# Designing an antibody Fv against a molybdopterin synthase sulfur carrier subunit

This site posed a problem of mixed chemistry: hydrophobic side chains on β-strands lay among charged residues and polar backbone, so a binder had to cover the former without burying the latter unpaired. The target was the molybdopterin synthase sulfur carrier subunit of a Planctomycetaceae bacterium. All structures and effects on binding were computed, and none was tested experimentally.

Target sequence: MFVTIEYFGVPRQKTGVSSDSLSFANSPTSLFDVLTEIAERHTAFGEQCLTGDELSRETIINLNGDQFVRSLDTQVVNGDHILILSTDAGG

Starting Fv: VH: EVQLVESGGGLVQPGGSLRLSCAASGFDLSGYFIHWVRQAPGKGLEWVASILTNVDLTSYADSVKGRFTISADTSKNTAYLQMNSLRAEDTAVYYCARLPEGGGRYFGYFGLAYWGQGTLVTVSS VL: DIQMTQSPSSLSASVGDRVTITCRASQSIDDDLAWYQQKPGSAPSLLIYSASSLQSGVPSRFSGSRSGTDFTLTISSLQPEDFATYYCQQSYSLLPLTFGQGTKVEIK

Backbone model:
């Protein structure tokens, strides 16, 4: 299973890249598991964009350029596009 | 067809109140930011307030904090701007908008912008 | 907060002229900038997103570019319907929305 990640704002600053391609053995997998993998690849992302098992207040996720997701339990499938954005650039 | 339609503008005295409505059709408004942007006569665009009901997020420009309240009724697919303690400098055309949310190279994330027609608010003694 | 400084505030031009409008961001915003056109009595309409991508239905005489934090809207050969006010807007941070102050393009 493959998903693509695109980073904007602070998430992009903290990963140092504009995008990632991630693979997982299971399909579907949770959005939380995807974020955990991102934090393992990019420590600064995990430190700034996650608070425990939740997104920081200034970080928001859109799935497939459609709607913003409500829950990190949201299941993602092969070929999903995950957009990680800033709600506030810190001024 | 995505559409936004504003209503509720009018003439009001300083210190008065108005409630603006932004009726959305063609999409579920709860999944998108809805913005209020105003434009005073002969002036530029000024952000006023935003709501994303999906994550219980509201945000306000400093110039309106404490006086204006943005809300939504998802059963009516409509956003609202309650304007209290109105001042002459609040005189403007008020637009509601759904604006581009990023613009990714890999996702073909497109800058689709939807603006209503605007509703005029005049604050005059 | 990100500030957008747009210049010039107004310009006069003739049909056929090449027109250049600039917008400068107060910090790096990558390519996350949109350009809008607004005609009197109407809502703004999107011309360009992601700094250089033309919105569907926008004539090819419009183009956008970025150099660092400086963004440019160019109209290669001004047409009568292009007399309007133009605004830039950053989309690096979803909030607060930040617009340039606008550039009015008037007939000479």
């Amino acid at each position: 299973m493959f998903v693509t990640i695109e980073y904007f704002g602070v998430p992009r600053q903290k990963t140092g890249v504009s995008s990632d391609s991630l693979s997982f053995a299971n399909s579907p997998t949770s959005l939380f598991d995807v974020l955990t993998e991102i934090a393992e690849r990019h420590t600064a992302f995990g430190e700034q964009c996650l608070t425990g098992d939740e997104l920081s207040r200034e970080t928001i996720i859109n799935l497939n350029g459609d709607q913003f997701v409500r829950s990190l339990d949201t299941q993602v499938v092969n070929g999903d596009h995950i957009l990680i954005l800033s709600t506030d650039a810190g001024g | 067809e995505v559409q936004l339609v504003e209503s509720g503008g009018g003439l009001v005295q300083p210190g008065g109140s108005l409630r603006l409505s932004c009726a959305a059709s063609g999409f579920d408004l709860s999944g998108y930011f809805i913005h209020w942007v105003r434009q005073a006569p002969g002036k530029g665009l000024e952000w006023v307030a935003s709501i994303l009901t999906n994550v219980d997020l509201t945000s306000y420009a400093d110039s309106v904090k404490g006086r204006f309240t943005i809300s939504a009724d998802t059963s009516k697919n409509t956003a609202y701007l309650q304007m209290n303690s109105l001042r002459a400098e609040d005189t403007a055309v008020y637009y509601c908008a759904r604006l581009p949310e990023g613009g990714g190279r890999y996702f073909g994330y497109f800058g689709l912008a939807y603006w209503g027609q605007g509703t005029l608010v005049t604050v005059s003694s | 907060d990100i500030q957008m400084t747009q210049s010039p505030s107004s310009l006069s031009a003739s049909v056929g002229d090449r027109v250049t409008i600039t917008c400068r961001a107060s910090q790096s915003i990558d390519d996350d900038l949109a350009w809008y056109q607004q005609k009197p009595g109407s809502a703004p309409s999107l011309l360009i997103y992601s700094a250089s991508s033309l919105q569907s239905g926008v004539p090819s005489r419009f183009s956008g570019s970025r150099s660092g934090t400086d963004f440019t809207l160019t109209i290669s050969s001004l047409q009568p319907e292009d007399f309007a006010t133009y605004y830039c807007q950053q989309s690096y941070s979803l909030l607060p929305l930040t617009f340039g102050q606008g550039t009015k393009v008037e007939i000479k």

H: and L: mark the binder's heavy and light chains, each numbered sequentially, and unprefixed residues belong to the target. Each mutant was made from, and compared with, the working design, meaning the best one so far.

## H:p.Arg105Tyr and H:p.Phe107Tyr

In CDR-H3, the backbone of H:Arg105 hydrogen-bonded to Glu6, and H:Phe107 lay against Leu83. Predicted binding was reduced. The mutant could not be placed reliably, so neither the lost charge nor the added hydroxyls could be singled out.

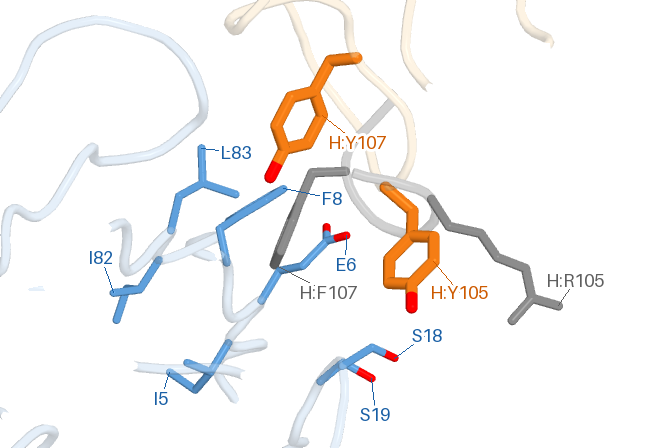
H:p.Arg105Tyr and H:p.Phe107Tyr overlaid on the earlier pose near Glu6, Phe8 and Leu83, with old side chains gray, new ones orange and target residues blue. These views use one predicted model apiece and draw its polar contacts as dashes; a bond that most other predictions lack is treated as absent in the text.

## H:p.Tyr109Gln and L:p.Leu95Asn

H:Tyr109 had no stable contact at this stage, while L:Leu95 in CDR-L3 paired its backbone with that of Thr87. This mutant scored far below the working design. Its position was uncertain, leaving no contacts to explain the result.

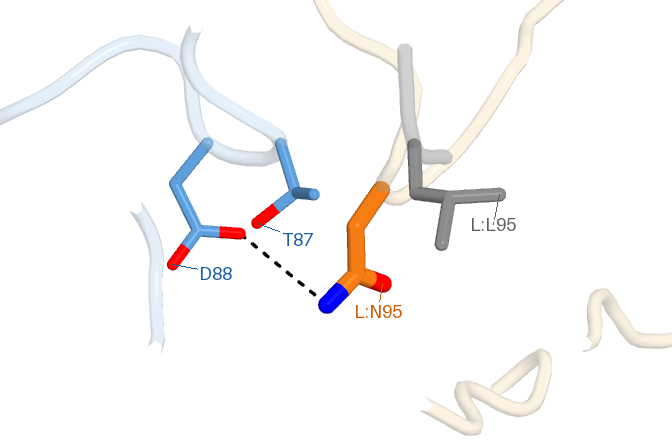
L:p.Leu95Asn beside Thr87 and Asp88.

## H:p.Gly31Leu and H:p.Phe107Gly

H:Gly31 in CDR-H1 made a backbone hydrogen bond with Phe68, and H:Phe107 covered Leu83. Predicted binding improved, and both edits were kept. H:Leu31 rested on Gln67 in place of that bond, H:Gly107 made no lasting contact, and H:Phe110 took over Leu83. Removing a ring may have let CDR-H3 settle differently, though neither edit was tried alone.

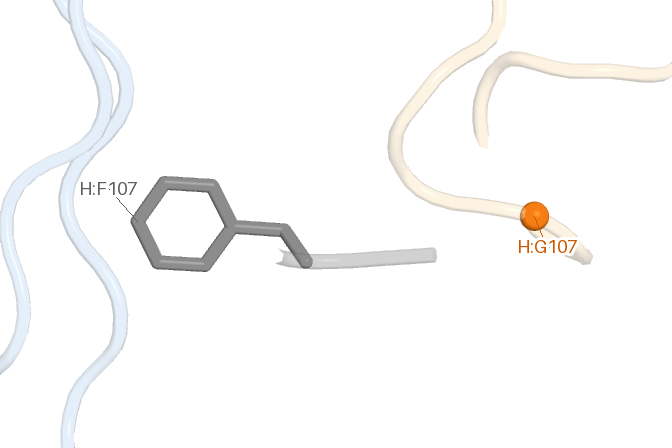
H:p.Phe107Gly, with the old binder overlaid on the new pose and no target residue near enough to draw.

## H:p.Val55Ile, H:p.Gly102Phe and H:p.Gly103Val

H:Val55 in CDR-H2 touched Val69 and Arg70, H:Gly102 grazed Phe8 and Leu85, and H:Gly103 had no regular partner. The mutant scored above the working design and replaced it. In a shifted pose, H:Ile55 added packing on Ile60 and a backbone hydrogen bond to Arg70, while H:Phe102 covered Gly65 and Leu83. H:Phe110 moved from Leu83 to Phe8, and H:Val103 stayed unengaged. Fuller coverage of the hydrophobic strands probably helped.

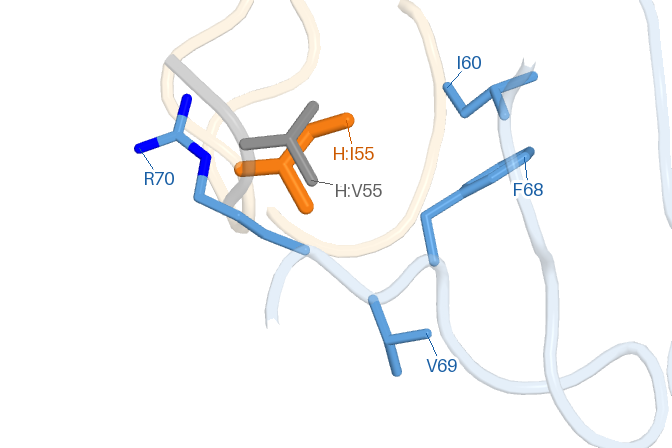
H:p.Val55Ile among Ile60, Phe68, Val69 and Arg70.

## H:p.Asp56Tyr and L:p.Leu94Tyr

H:Asp56 brushed Arg70, whereas L:Leu94 sat on Phe68 and Leu85 and shared a backbone hydrogen bond with Ser86. Predicted binding was greatly reduced. L:Tyr94 kept those contacts and added Thr87, but H:Tyr56 found no partner and L:Tyr92 left Val10. The larger ring may have displaced CDR-L3.

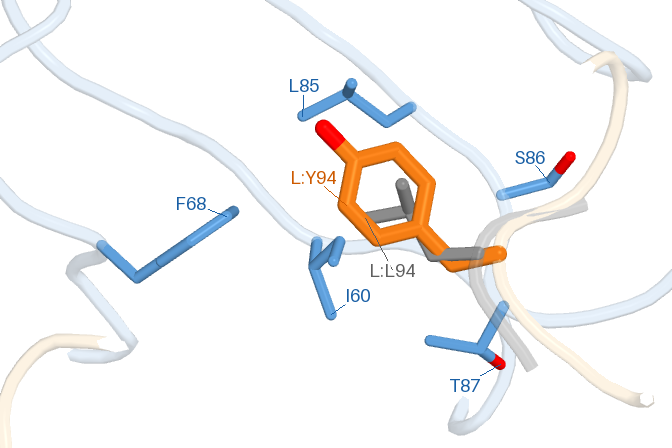
L:p.Leu94Tyr near Phe68, Leu85, Ser86 and Thr87.

## H:p.Asp56Glu and H:p.Phe110Lys

H:Asp56 lay at the fringe by Arg70, and H:Phe110 leaned on Phe8. The pair improved predicted binding and was carried forward. Neither new side chain held the target, but H:Pro100 now met Phe68 and H:Arg105 hydrogen-bonded to the Gly79 backbone. The benefit seemed indirect, perhaps a rearrangement of CDR-H3.

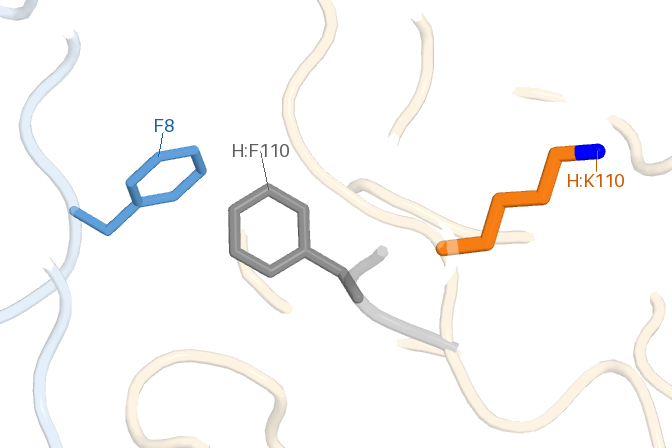
H:p.Phe110Lys beside Phe8.

## H:p.Leu31Ile, H:p.Gly108Val and H:p.Tyr109Trp

H:Leu31 now only skimmed Asp66, Gln67 and Phe68. The H:Gly108 backbone bonded to Glu6, and H:Tyr109 covered Phe8 and Leu85. A large reduction in predicted binding followed. H:Ile31 remained marginal, H:Val108 and H:Trp109 both disengaged, and the contacts of H:Arg105 with His81 and L:Tyr92 with Val10 disappeared. This stretch of CDR-H3 may have lacked room for extra bulk.

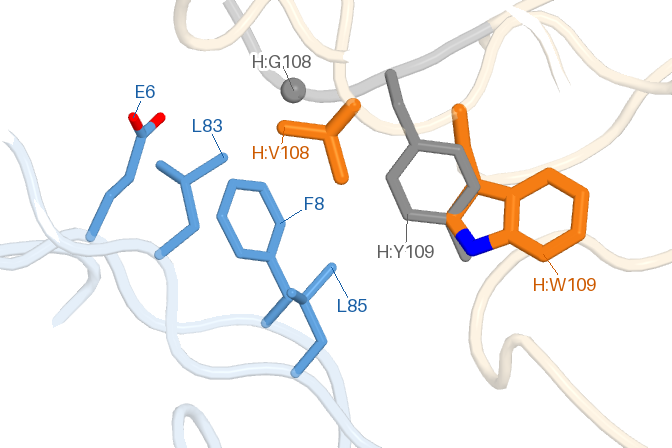
H:p.Gly108Val and H:p.Tyr109Trp near Glu6, Phe8, Leu83 and Leu85.

## H:p.Phe102Asn, H:p.Tyr109Met and L:p.Ile29Ser

H:Phe102 spanned Asn62, Gly65, Leu83 and Leu85, H:Tyr109 lay on Phe8 and Leu85, and L:Ile29 in CDR-L1 just reached Arg12. The mutant scored well below the working design. The pose moved, leaving H:Asn102 on Phe68 and the other new residues without steady partners. New light-chain contacts with Asp88 and Ala89 apparently could not offset removing both rings from the hydrophobic patch.

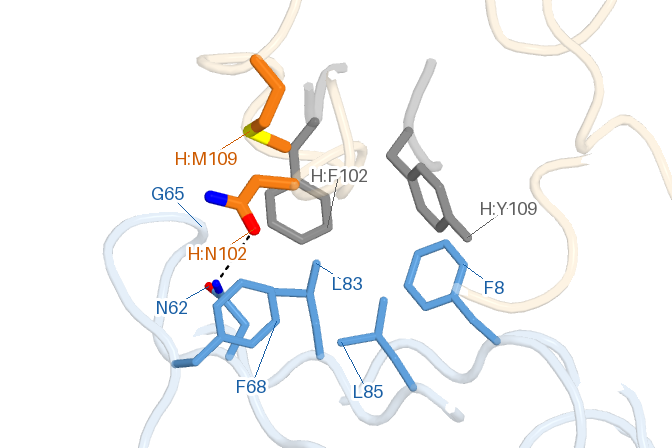
H:p.Phe102Asn and H:p.Tyr109Met near Phe8, Phe68, Leu83 and Leu85.

## H:p.Tyr106Asn and H:p.Tyr109Val

H:Tyr106 rested on Thr4, Ser19 and His81 with its backbone bonded to Glu6, and H:Tyr109 bridged Phe8 and Leu85. Predicted binding was sharply reduced. H:Asn106 scarcely reached Glu6, H:Val109 kept only Phe8, and H:Ile55 lost Ile60. The shorter side chains probably could not span the same surfaces.

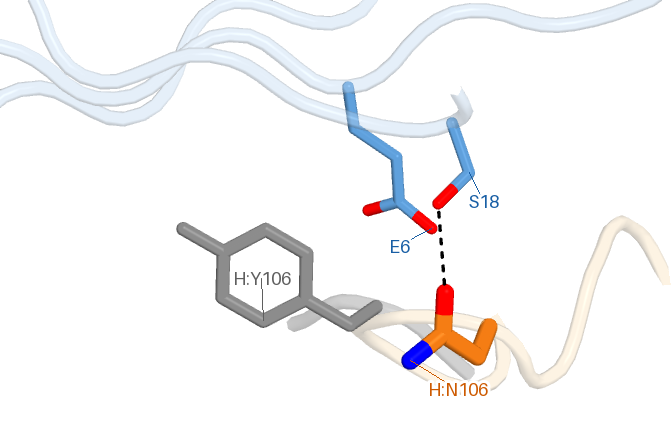
H:p.Tyr106Asn near Glu6 and Ser18, with the old binder overlaid on the new pose.

## H:p.Arg105Glu and H:p.Gly107Phe

H:Arg105 lay along His81 and bonded to the Gly79 backbone, while H:Gly107 grazed Glu6. This combination scored below the working design. The restored H:Phe107 touched Asn64, Gly65, His81 and Leu83, yet H:Tyr106 lost Thr4 and H:Gly108 lost Glu6, suggesting a distorted loop. H:Glu105 only brushed His81, and a carboxylate could not replace arginine as a hydrogen-bond donor.

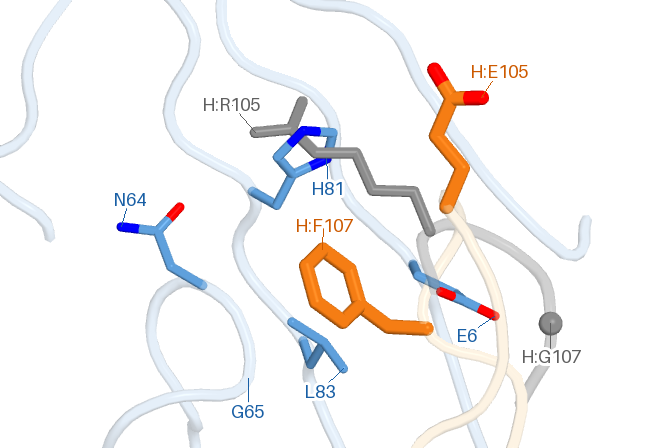
H:p.Arg105Glu and H:p.Gly107Phe near Glu6, Asn64, His81 and Leu83, with the old binder overlaid on the new pose.

## H:p.Leu52Glu, H:p.Phe102Asp and L:p.Tyr92Phe

H:Leu52 touched Phe68, and H:Phe102 covered the patch around Leu83. L:Tyr92 lay against Gly9, Val10 and Gln13, hydrogen-bonding to each. Predicted binding was reduced. The pose shifted, H:Asp102 disengaged, and H:Glu52 stayed on Phe68 while H:Asn54 lost its bond there. L:Phe92 kept the packing without the hydrogen bonds. Both the missing hydroxyl and acids facing nonpolar surface were plausible costs.

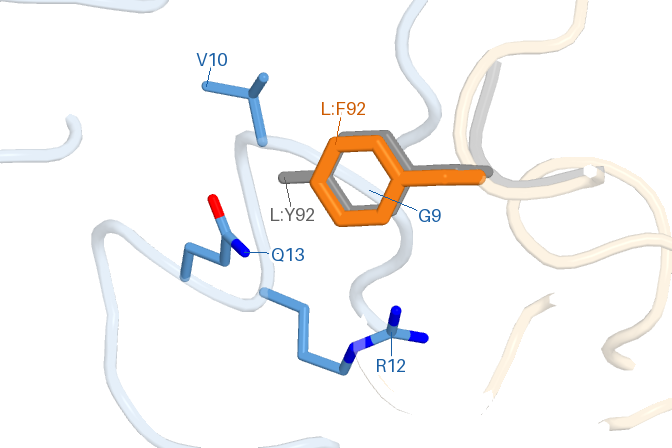
L:p.Tyr92Phe beside Gly9, Val10, Arg12 and Gln13.

## H:p.Arg105Ser and L:p.Leu95His

H:Arg105 engaged Gly79 and His81, and the L:Leu95 backbone now paired with Asp88. The mutant scored far below the working design. H:Ser105 merely grazed Asn64, L:His95 switched to Thr87, and the bond from H:Gly108 to Glu6 vanished. Serine was probably too short, and CDR-L3 seemed to have slid along the target's tail.

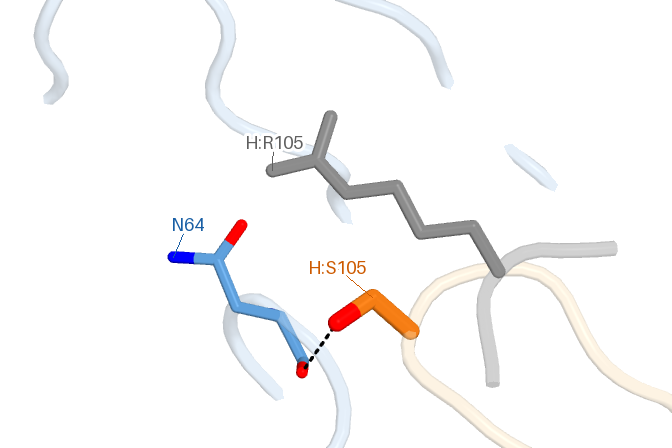
H:p.Arg105Ser near Asn64, with the old binder overlaid on the new pose.

## H:p.Leu31Tyr, H:p.Leu52Ile and L:p.Tyr92Ser

H:Leu31 was peripheral, H:Leu52 met Phe68, and L:Tyr92 held Gly9, Val10 and Gln13. Predicted binding was heavily reduced. H:Tyr31 and H:Ile52 behaved much like their predecessors, but L:Ser92 made only a glancing contact with Phe8, and CDR-H3 loosened. Losing the tyrosine's ring and hydrogen bonds together was the likeliest cause.

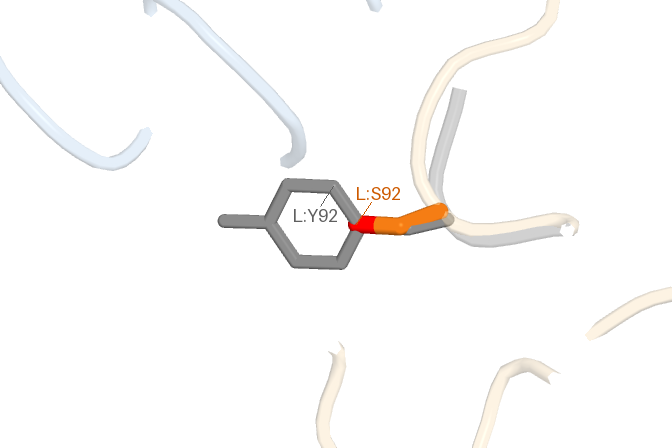
L:p.Tyr92Ser, with the old binder overlaid on the new pose and no target residue within drawing range.

## H:p.Leu57Ser, H:p.Gly108Pro and L:p.Asp30Gly

H:Leu57 skimmed Arg70, H:Gly108 bonded to Glu6, and L:Asp30 formed a salt bridge with Arg12. The result scored below the working design. H:Ser57 lost contact, L:Gly30 gave up the salt bridge, and H:Pro108 only brushed Glu6 and Phe8. H:Gly107 picked up a backbone bond to Glu6, which may have partly compensated for the stiffer loop and missing charge pair.

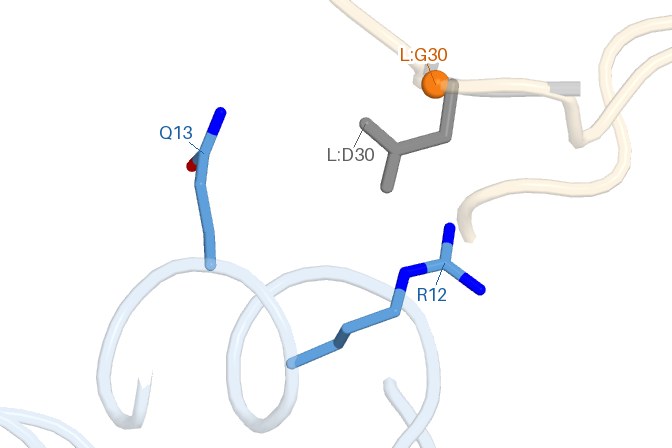
L:p.Asp30Gly beside Arg12 and Gln13.

## L:p.Tyr92Arg and L:p.Ser93Thr

L:Tyr92 gripped Gly9, Val10 and Gln13, and L:Ser93 touched Ser86. Predicted binding was much reduced, and no dependable pose emerged. Exchanging the ring for a positive charge near Arg12 might have been responsible, but no contacts could confirm it.

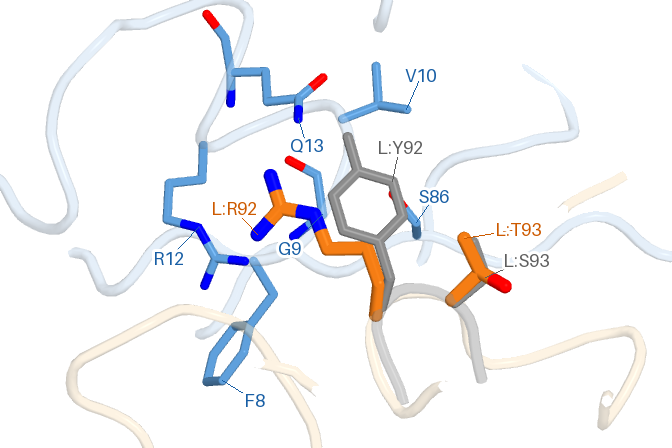
L:p.Tyr92Arg and L:p.Ser93Thr overlaid on the earlier pose near Gly9, Val10, Arg12, Gln13 and Ser86.

## H:p.Glu56Lys, H:p.Arg105Lys and H:p.Gly107Leu

H:Glu56 had no steady partner, H:Arg105 held Gly79 and His81, and H:Gly107 lightly touched Glu6. This mutant scored far below the working design. Its placement was unreliable, so the cause stayed unclear. Keeping a positive charge at H:105 did not suffice in this combination.

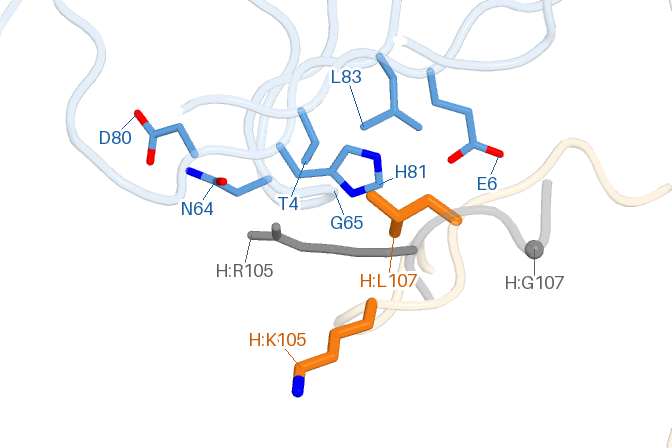
H:p.Arg105Lys and H:p.Gly107Leu near Glu6, Asp80, His81 and Leu83.

## H:p.Pro100Tyr, H:p.Tyr109Ile and L:p.Ser93Ala

H:Pro100 met Phe68, H:Tyr109 covered Phe8 and Leu85, and L:Ser93 sat against Ser86. These edits reduced predicted binding. H:Ile109 preserved the tyrosine's contacts, but H:Tyr100 disengaged and L:Ala93 moved to Asp88 and Ala89. H:Tyr106 lost Thr4 and His81, and H:Gly108 lost Glu6, so the proline may have been shaping the loop.

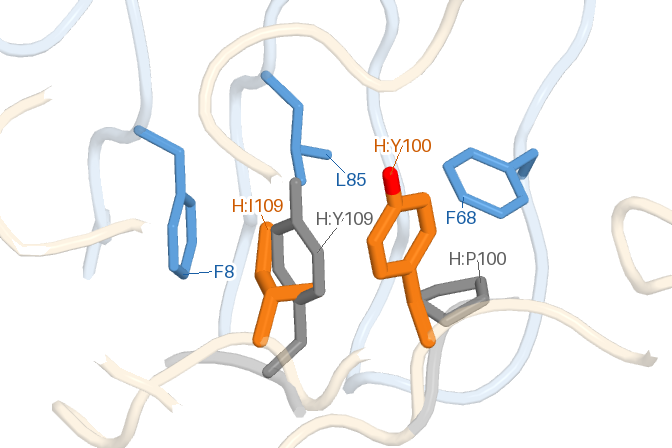
H:p.Pro100Tyr and H:p.Tyr109Ile near Phe8, Phe68 and Leu85.

## H:p.Arg105Asn and H:p.Tyr106Asn

Together, H:Arg105 and H:Tyr106 engaged Thr4, Glu6, Ser19, Gly79 and His81. The mutant scored below the working design. The H:Asn105 backbone took over the bond to Glu6, H:Asn106 only grazed that residue, and H:Phe102 gained Phe68. The small amides apparently could not replace the packing around His81.

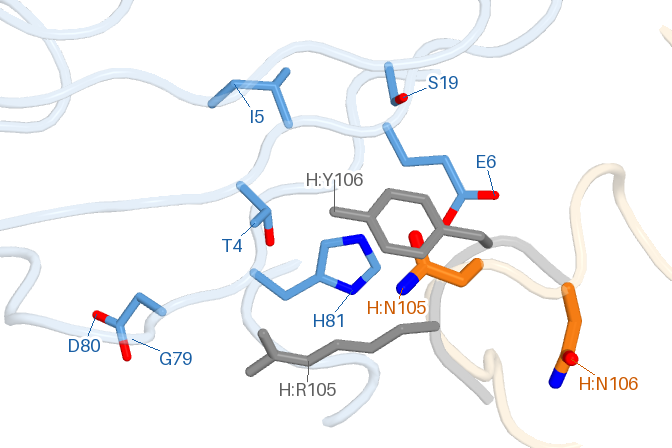
H:p.Arg105Asn and H:p.Tyr106Asn near Thr4, Glu6, Ser19, Gly79 and His81.

## The final design and what this target wanted

The best design carried H:p.Gly31Leu, H:p.Val55Ile, H:p.Asp56Glu, H:p.Gly102Phe, H:p.Gly103Val, H:p.Phe107Gly and H:p.Phe110Lys, with the light chain unchanged. It scored far above the starting Fv, and its interface was modelled with confidence.

Final Fv: VH: EVQLVESGGGLVQPGGSLRLSCAASGFDLSLYFIHWVRQAPGKGLEWVASILTNIELTSYADSVKGRFTISADTSKNTAYLQMNSLRAEDTAVYYCARLPEFVGRYGGYKGLAYWGQGTLVTVSS VL: DIQMTQSPSSLSASVGDRVTITCRASQSIDDDLAWYQQKPGSAPSLLIYSASSLQSGVPSRFSGSRSGTDFTLTISSLQPEDFATYYCQQSYSLLPLTFGQGTKVEIK

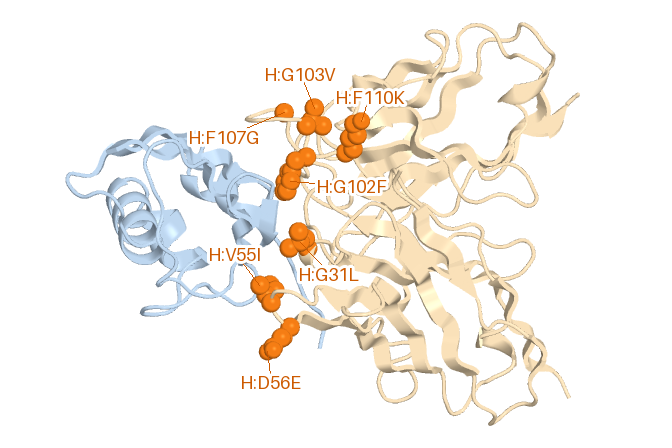
The final complex, with the target pale blue, the binder pale orange and side chains that differ from the start as orange spheres.

Because edits always came in groups, the preferences at individual positions remained inferences. The predictions favored nonpolar cover for the strands, with H:Phe102 on Leu83 and Leu85, H:Tyr109 on Phe8 and Leu85, and H:Ile55 reaching Ile60. Phe68 was surrounded by H:Phe33, H:Leu52, H:Ile55, H:Pro100 and L:Leu94, with H:Asn54 bonded to its backbone.

At the rim, they favored side chains that combined packing with polar bonds: H:Arg105 at Gly79 and His81, and L:Tyr92 at Gly9, Val10 and Gln13. H:Tyr106 supplied a broad ring over Thr4, Ser19 and His81, while L:Asp30 and L:Asp32 paired with Arg12. Backbone bonds tied H:Tyr106 and H:Gly108 to Glu6, and L:Leu94 and L:Leu95 to Ser86 and Asp88.

The predictions disfavored shrinking the contact aromatics, facing the hydrophobic patch with polar or acidic side chains, replacing H:Arg105 or the CDR-L3 leucines, and adding bulk at H:107 or H:108, where glycine fared best.